# A minibinder for 1,4-dihydroxy-2-naphthoyl-CoA hydrolase

The target is 1,4-dihydroxy-2-naphthoyl-CoA hydrolase from Cyanobacteriota: MGFRYERTVRLADTDAAGVVYFARVLSMCHEAYEASLEAAGVPLASWIREGTIALPIVHAHADFYRPLSCGDQLAIALAPQPLGDSEFAVAYELTGQEPTGPKLAEATTRHACIQPQQRQRIPLPVALWQWLQAA

The starting design is an 80-residue minibinder: GDRAVEFSVDIDRDINTNTQTIRFKTPDGVLILELTLNLDELAELDVTVTFEDDRYIVRALIRYKDGTREFVESTITVDN

Structure prediction before any mutation:
Amino acid sequence: MGFRYERTVRLADTDAAGVVYFARVLSMCHEAYEASLEAAGVPLASWIREGTIALPIVHAHADFYRPLSCGDQLAIALAPQPLGDSEFAVAYELTGQEPTGPKLAEATTRHACIQPQQRQRIPLPVALWQWLQAA
Amino acid sequence: GDRAVEFSVDIDRDINTNTQTIRFKTPDGVLILELTLNLDELAELDVTVTFEDDRYIVRALIRYKDGTREFVESTITVDN
Repeated sequence: MGFRYERTVRLADTDAAGVVYFARVLSMCHEAYEASLEAAGVPLASWIREGTIALPIVHAHADFYRPLSCGDQLAIALAPQPLGDSEFAVAYELTGQEPTGPKLAEATTRHACIQPQQRQRIPLPVALWQWLQAA
Repeated sequence: GDRAVEFSVDIDRDINTNTQTIRFKTPDGVLILELTLNLDELAELDVTVTFEDDRYIVRALIRYKDGTREFVESTITVDN
């Protein structure tokens, strides 16, 4: 995995019992994905604001092995890969601070590159190809 | 704590209808609960997955933007 994102599980990430919902795990993965794009200079927010490019998730899969609790220190490692001219995937591994510790969760997302007004698939822009190759 | 609850989730989104299908499965791939949600109408989704007495229990509370709520529950007993 090339890019590593670290965060603490916050109370706002948890339910009343202090346990992280599965949807929150996918949101944490999405945080890591956005941080990776930002680090690579991909102007995602500008594309969305201008209505030129959108990268919706069209499929996600997640395996949950161990609970996440408020105060846990997480590391999220991600590996993007191309799936074709207009799609890419991102694989995620969630662990605690110990690099040899058990996996807490794994996830995969598949993203389509579209022109959002016409809702048509379009080729991945060069900036995304550069990010995909920086694995 | 203590006992981890292992499970899998698959999510598919139809861009044209802006609907999302969520499938909660056992680690062996057995479907426990499937939800199809219109994201234009959805305000919040709260889901719990528990495992007790050889049963997976998925409970979902769905809150819509118009203020209505829906509760869905599904249980699968595993062998052994």

Every structure and binding outcome described here is computed rather than measured.

The site centres on a target strand running from Val58 to Phe64. The binder's first strand lies alongside it, joined by backbone hydrogen bonds from binder Phe7, Val9, Ile11 and Arg13. Several nonpolar binder side chains gather around target Phe22, on a nearby helix. Binder loops flank the paired strand, meeting target Tyr65 and Arg66 at one end and target Pro56 and Arg119 at the other. All mutations are in the binder, and each candidate is built on the running best, initially the starting design.

## The paired strand and its neighbours

Is the candidate with Glu6Pro, Phe7Tyr and Asp53Gly an improvement over the starting design?

Yes, it is a predicted improvement, and all three mutations carry forward. Binder Tyr7 keeps the phenylalanine's contacts with target Phe22 and Phe64, while Pro6 only grazes target Tyr65, against which the glutamate rests. Gly53 lies in a loop off the interface. Proline may stiffen the entry to the strand, but the contacts do not explain the gain.

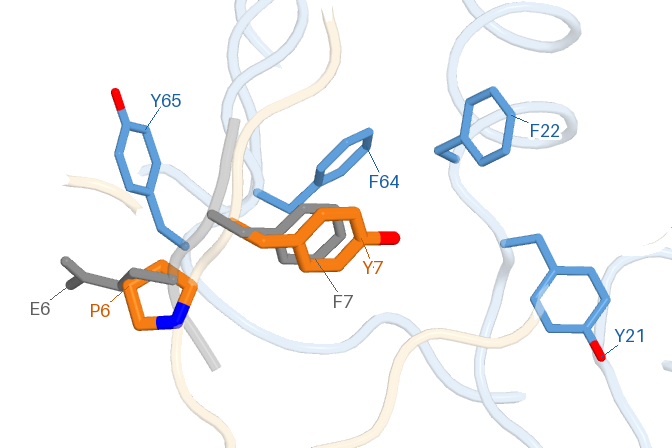
Phe7Tyr and Glu6Pro beside target Phe22, Phe64 and Tyr65, with old side chains gray, new ones orange and target residues blue. These views use one predicted model apiece and draw its polar contacts as dashes; the text counts only contacts that most of the models share.

Do Asp10Glu and Asp40Ala improve complementarity at the interface?

No, predicted binding is about unchanged, and neither is kept. On the paired strand, the longer Glu10 trades a hydrogen bond to target His61 for contact with target His59. Loop residue Ala40 gives up a faint contact with target Arg119.

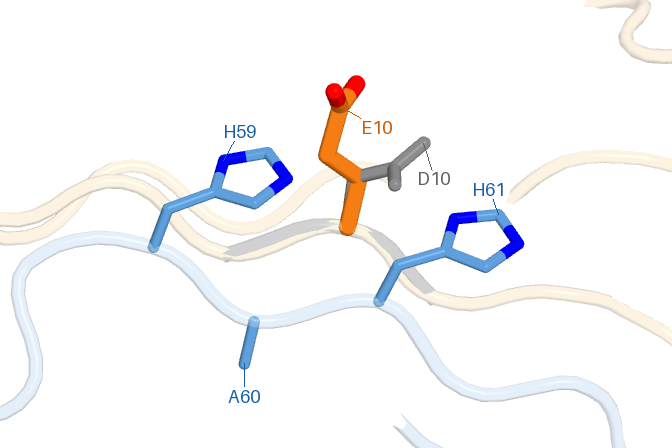
Asp10Glu beside target His59, Ala60 and His61.

What effect do Asp10Asn, Ile11Val and Thr48Val have on binding?

An unfavourable one: modelled binding suffers, and the running best stands. Binder Asn10 still hydrogen-bonds to target His61, and position 48 stays clear of the target. Val11 preserves the backbone pairing but, being a carbon smaller, no longer reaches target Phe22. That loss is a plausible cause, though it is not tested alone.

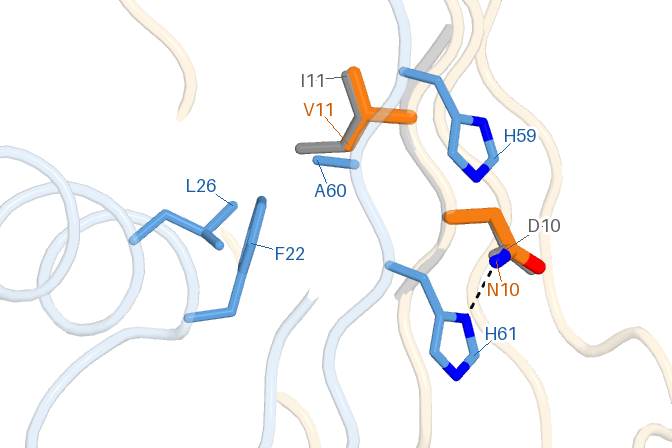
Ile11Val and Asp10Asn with target Phe22, Ala60 and His61.

What verdict do Arg13Tyr, Gly53Asp and Val72Arg earn?

Neutral; predicted binding is essentially flat, and the candidate is set aside. Binder Tyr13 retains the backbone bond and contact with target Val58 and adds contact with target Pro56. However, binder Asn16 loses its hydrogen bond to target Arg119, perhaps offsetting that addition. Binder positions 53 and 72 are outside the interface.

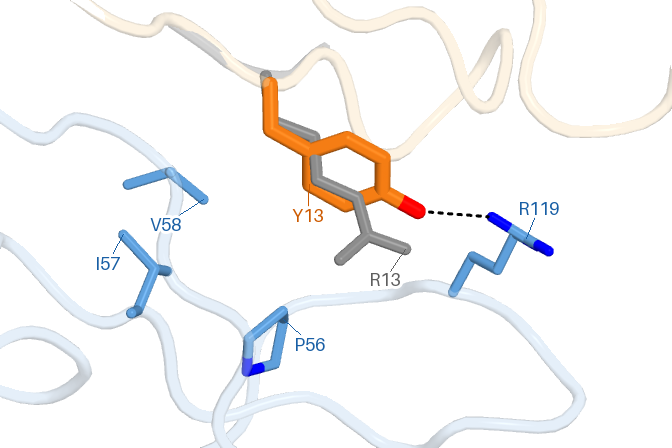
Arg13Tyr near target Pro56, Val58 and Arg119.

Is the candidate with Ser8Arg, Asn16Glu and Val47Ile an improvement over the running best?

No, it is a predicted step backward and is dropped. Binder Arg8 replaces a hydrogen bond to target Asp63 with a salt bridge, binder Asp40 gains a salt bridge to target Arg119, and Ile47 still meets target Phe22. Glu16, however, loses the backbone hydrogen bond to Arg119. Exposed salt bridges often contribute little because water competes for the charges, so they may not repay that loss.

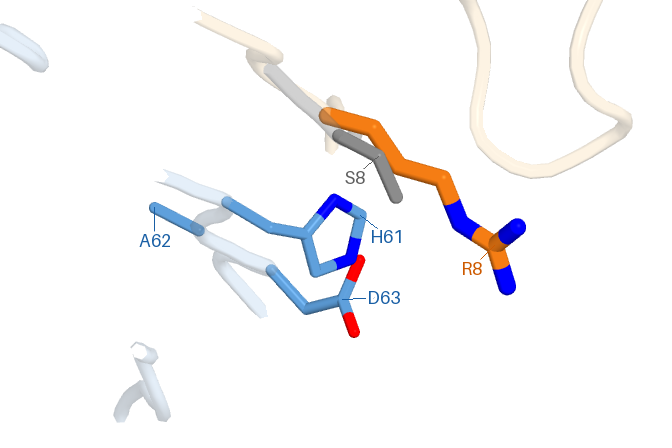
Ser8Arg beside target His61, Ala62 and Asp63.

Do Val9Ser and Asp40Glu make the two surfaces fit better?

No, computed binding worsens greatly, and both are discarded. Binder Val9 nestles against target Phe22 and Phe64. Serine keeps the strand pairing but loses Phe64, and binder Val47 also parts from Phe22. Position 40 only skims target Arg119 either way, so the likelier problem is a small polar group between aromatic rings.

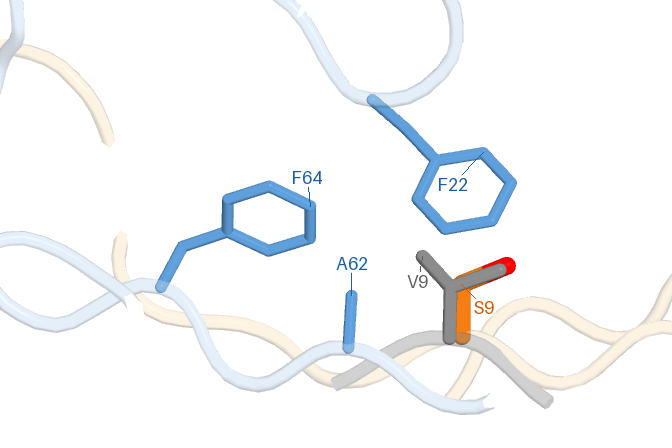
Val9Ser with target Phe22, Ala62 and Phe64.

How do Arg13Tyr and Phe51Arg affect binding?

Favourably: predicted binding improves, and this candidate becomes the running best. Binder Tyr13 makes the same backbone bond and contact with target Val58 as the arginine, and position 51, on the fourth strand, has no lasting contact with the target. The contacts leave the gain unexplained. Since Arg13Tyr also appears in a neutral candidate, the credit belongs to the pair.

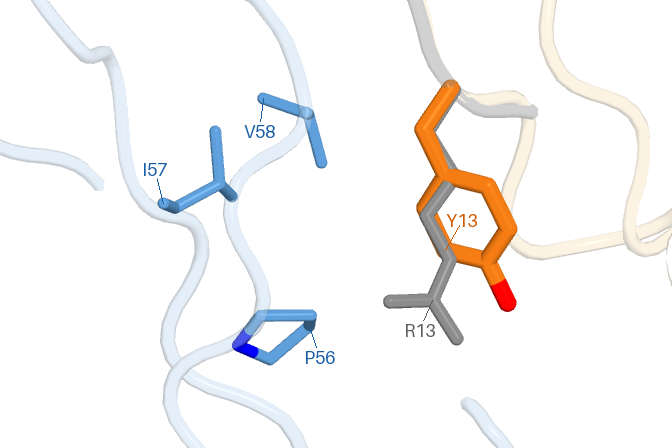
Arg13Tyr alongside target Pro56, Ile57 and Val58.

## The binder's second strand and the target Phe22 patch

What is the verdict on Asp10Tyr with Phe24Tyr?

Unfavourable; expected binding goes down, and neither is retained. Binder Tyr10 touches and hydrogen-bonds to target His61, as the aspartate does. On the second strand, Tyr24 loses the phenylalanine's contact with target Phe22, which suggests that the added hydroxyl suits this nonpolar patch poorly.

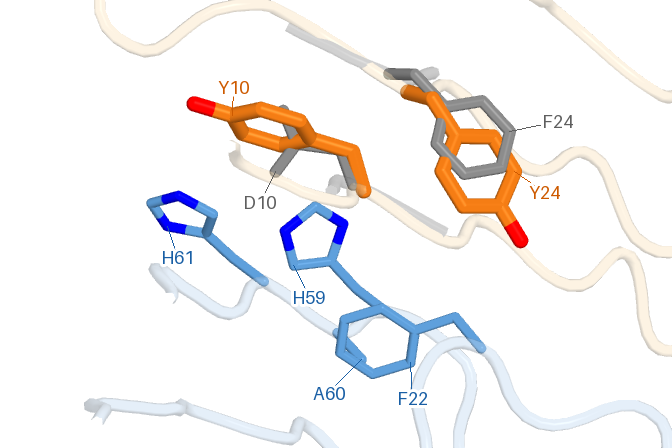
Asp10Tyr and Phe24Tyr with target Phe22, His59 and His61.

Does the candidate with Lys25Leu and Asn38Asp improve on the running best?

Yes, it is a modelled improvement, and both mutations carry forward. Binder Leu25 brushes target His61, which the lysine does not, while binder Asp10 stops nestling against that histidine. Position 38, on the third strand, remains off the interface. These small shifts offer no clear explanation.

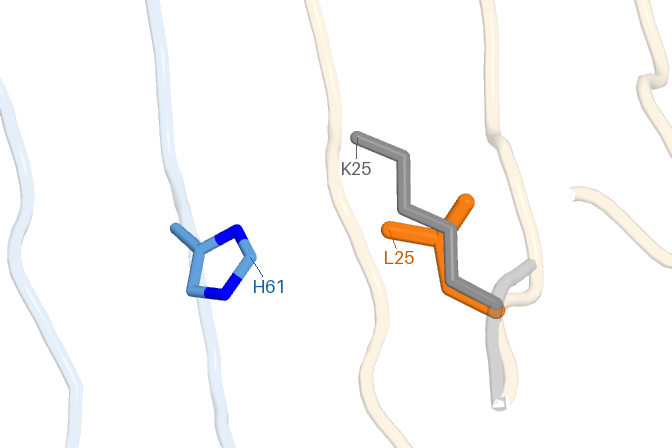
Lys25Leu near target His61.

Do Val9Gly and Ile22Phe improve complementarity?

No, predicted binding worsens sharply, and the running best stays. Binder Gly9 still pairs with target Ala62 but has no side chain to offer target Phe22 and Phe64. The binder's new phenylalanine makes no stable target contact, and binder Val47 and Ile15 lose touch with target Phe22 and Pro56, respectively. Glycine probably leaves a gap and loosens the strand.

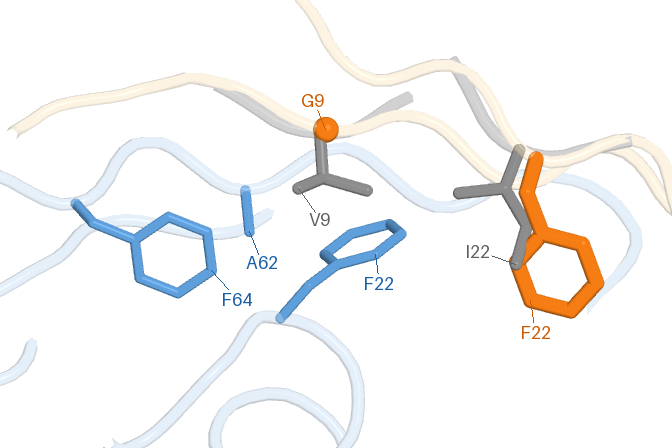
Val9Gly and Ile22Phe with target Phe22, Ala62 and Phe64.

## The binder's N-terminal loop

What effect do Val5Leu, Asp12Lys and Leu25Asp have?

An unfavourable one: computed binding suffers, and none is kept. Binder Leu5 reaches target Phe64, Arg66 and Pro67, and Lys12 settles against target His59. Meanwhile, binder Ala4 loses target Pro67, binder Ile15 loses target Pro56, and Asp25 gives up the light touch on target His61. The new contacts may come at the expense of more useful ones.

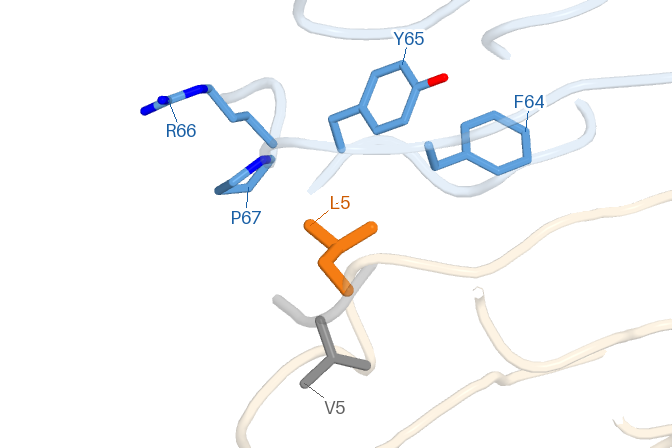
Val5Leu beside target Phe64, Tyr65, Arg66 and Pro67.

What verdict goes to Ala4Pro, Tyr7Lys and Leu45Ile?

Strongly unfavourable; predicted binding falls a long way, and the candidate is dropped. Binder Lys7 keeps the backbone bond to target Phe64 but loses the tyrosine's packing against it. Pro4 lacks the alanine's contact with target Pro67, and Ile45, on the fourth strand, loses a backbone hydrogen bond to target Tyr21. Any of these losses could contribute.

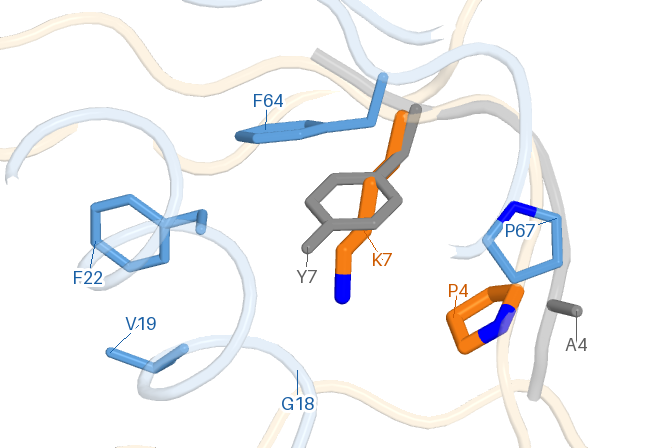
Tyr7Lys and Ala4Pro with target Phe22, Phe64 and Pro67.

## The loop by target Arg119 and the strand leading to it

Is the candidate with Ile15Tyr and Leu25Gln an improvement over the running best?

No, it is predicted to be on par and is not adopted. Like the isoleucine, binder Tyr15 lies against target Pro56, Val58, Ile114 and Arg119, and it adds a hydrogen bond to target Arg121. Gln25 grazes target His61 just as leucine does. The patch seems to accept a ring, with no evident net benefit from the extra bond.

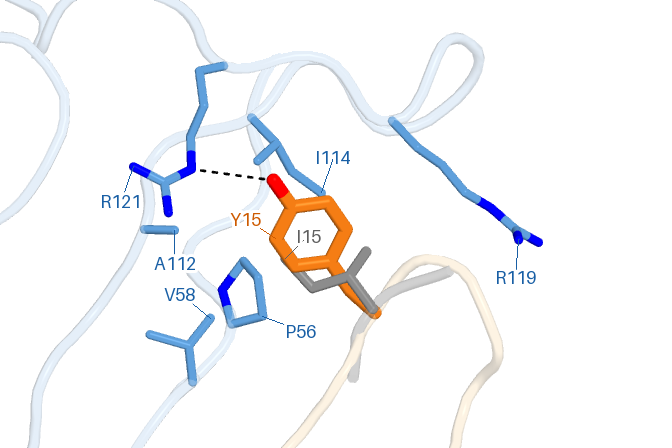
Ile15Tyr among target Pro56, Val58, Ile114, Arg119 and Arg121.

Do Pro6Asp and Val9Trp give a more complementary interface?

No, modelled binding is far worse, and both are discarded. Binder Trp9 keeps the valine's contacts and spreads onto target Leu26, Ala60 and His61, while Asp6 loses only a faint touch on target Tyr65. The contacts alone do not explain the drop. The bulky ring may crowd the site, or losing proline may loosen the loop.

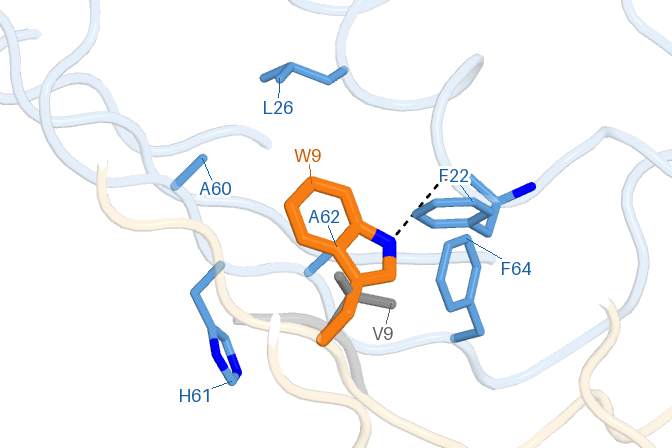
Val9Trp with target Phe22, Leu26, Ala60, His61, Ala62 and Phe64.

How do Ile11Asp and Leu45Val affect binding?

Very unfavourably: predicted binding suffers heavily, and the running best stands. Binder Asp11 maintains the backbone pairing with target Ala60 but brings a charge against that nonpolar residue, where shedding water is probably costly. Val45 also loses the backbone hydrogen bond to target Tyr21, so the blame may be shared.

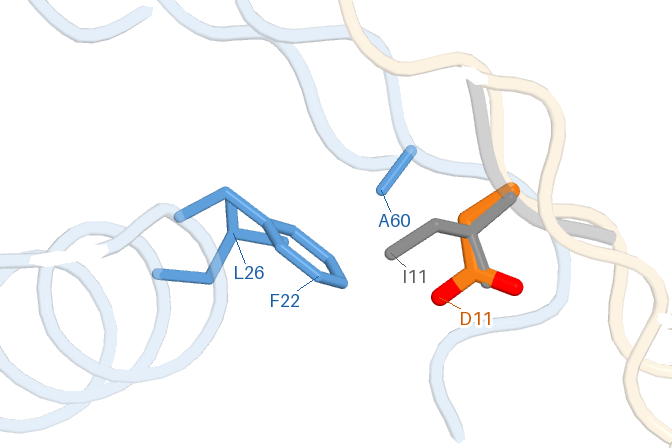
Ile11Asp near target Phe22, Leu26 and Ala60.

What is the verdict on Arg3Tyr with Ile15Arg?

Strongly unfavourable; expected binding drops steeply, and neither is kept. Binder Arg15 makes a backbone hydrogen bond to target Arg119 but abandons the nonpolar contacts with target Pro56, Val58 and Ile114. It also sits near target Arg121, whose like charge probably repels it. In the N-terminal loop, binder Tyr3 loses the arginine's contact with target Ala17.

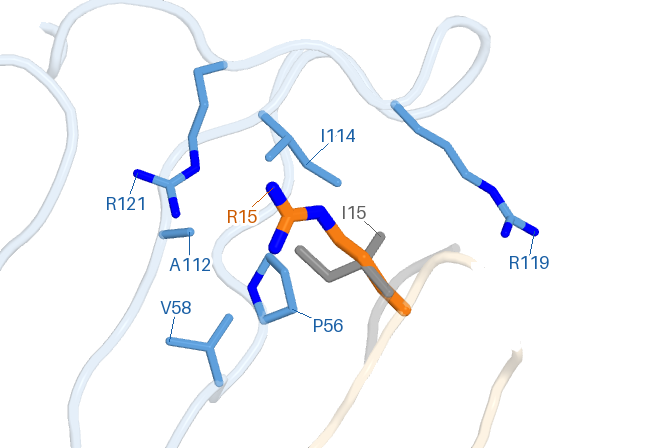
Ile15Arg with target Pro56, Val58, Ile114, Arg119 and Arg121.

## The interface as a whole

Which design comes out best?

It is the one combining Glu6Pro, Phe7Tyr, Arg13Tyr, Lys25Leu, Asn38Asp, Phe51Arg and Asp53Gly. It is predicted to bind far better than the starting design, and its interface is modelled with confidence.

Its sequence is: GDRAVPYSVDIDYDINTNTQTIRFLTPDGVLILELTLDLDELAELDVTVTREGDRYIVRALIRYKDGTREFVESTITVDN

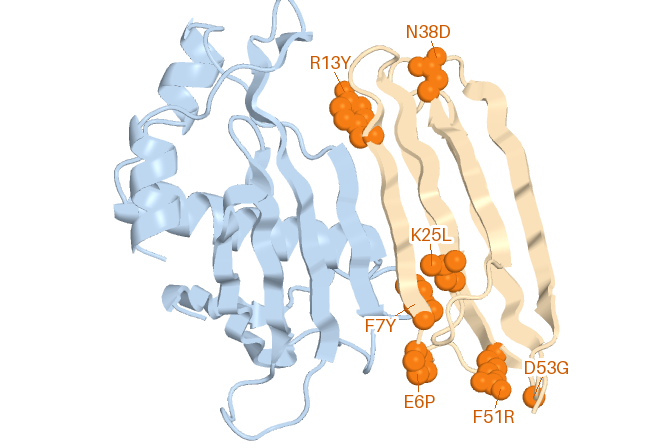
The whole final complex, with the target pale blue, the binder pale orange and the side chains that differ from the start as orange spheres.

What does this target want from a binder?

The predictions favour a strand that pairs with target Val58 to Phe64 through the backbone of binder positions 7, 9, 11 and 13. Because every candidate combines mutations, the side-chain preferences are inferences. The clearest is valine at binder position 9, against target Phe22 and Phe64, since candidates with serine, glycine or tryptophan there all fare far worse. The models also favour an aromatic ring at 7, isoleucine at 11, and isoleucine or tyrosine at 15 to cover target Pro56, Val58 and Ile114.

Around that core, binder Phe24 and Val47 flank target Phe22, and binder Leu45 and Asn16 make backbone hydrogen bonds to target Tyr21 and Arg119. On the strand's polar face, binder Ser8 bonds to target Asp63 and binder Asp10 to target His59 and His61.

The predictions argue against a charge at binder position 7 or 11, a hydroxyl on the ring at 24, and a positive side chain near target Arg121. They favour preserving a snug nonpolar fit along the paired strand over simply adding bulk or salt bridges.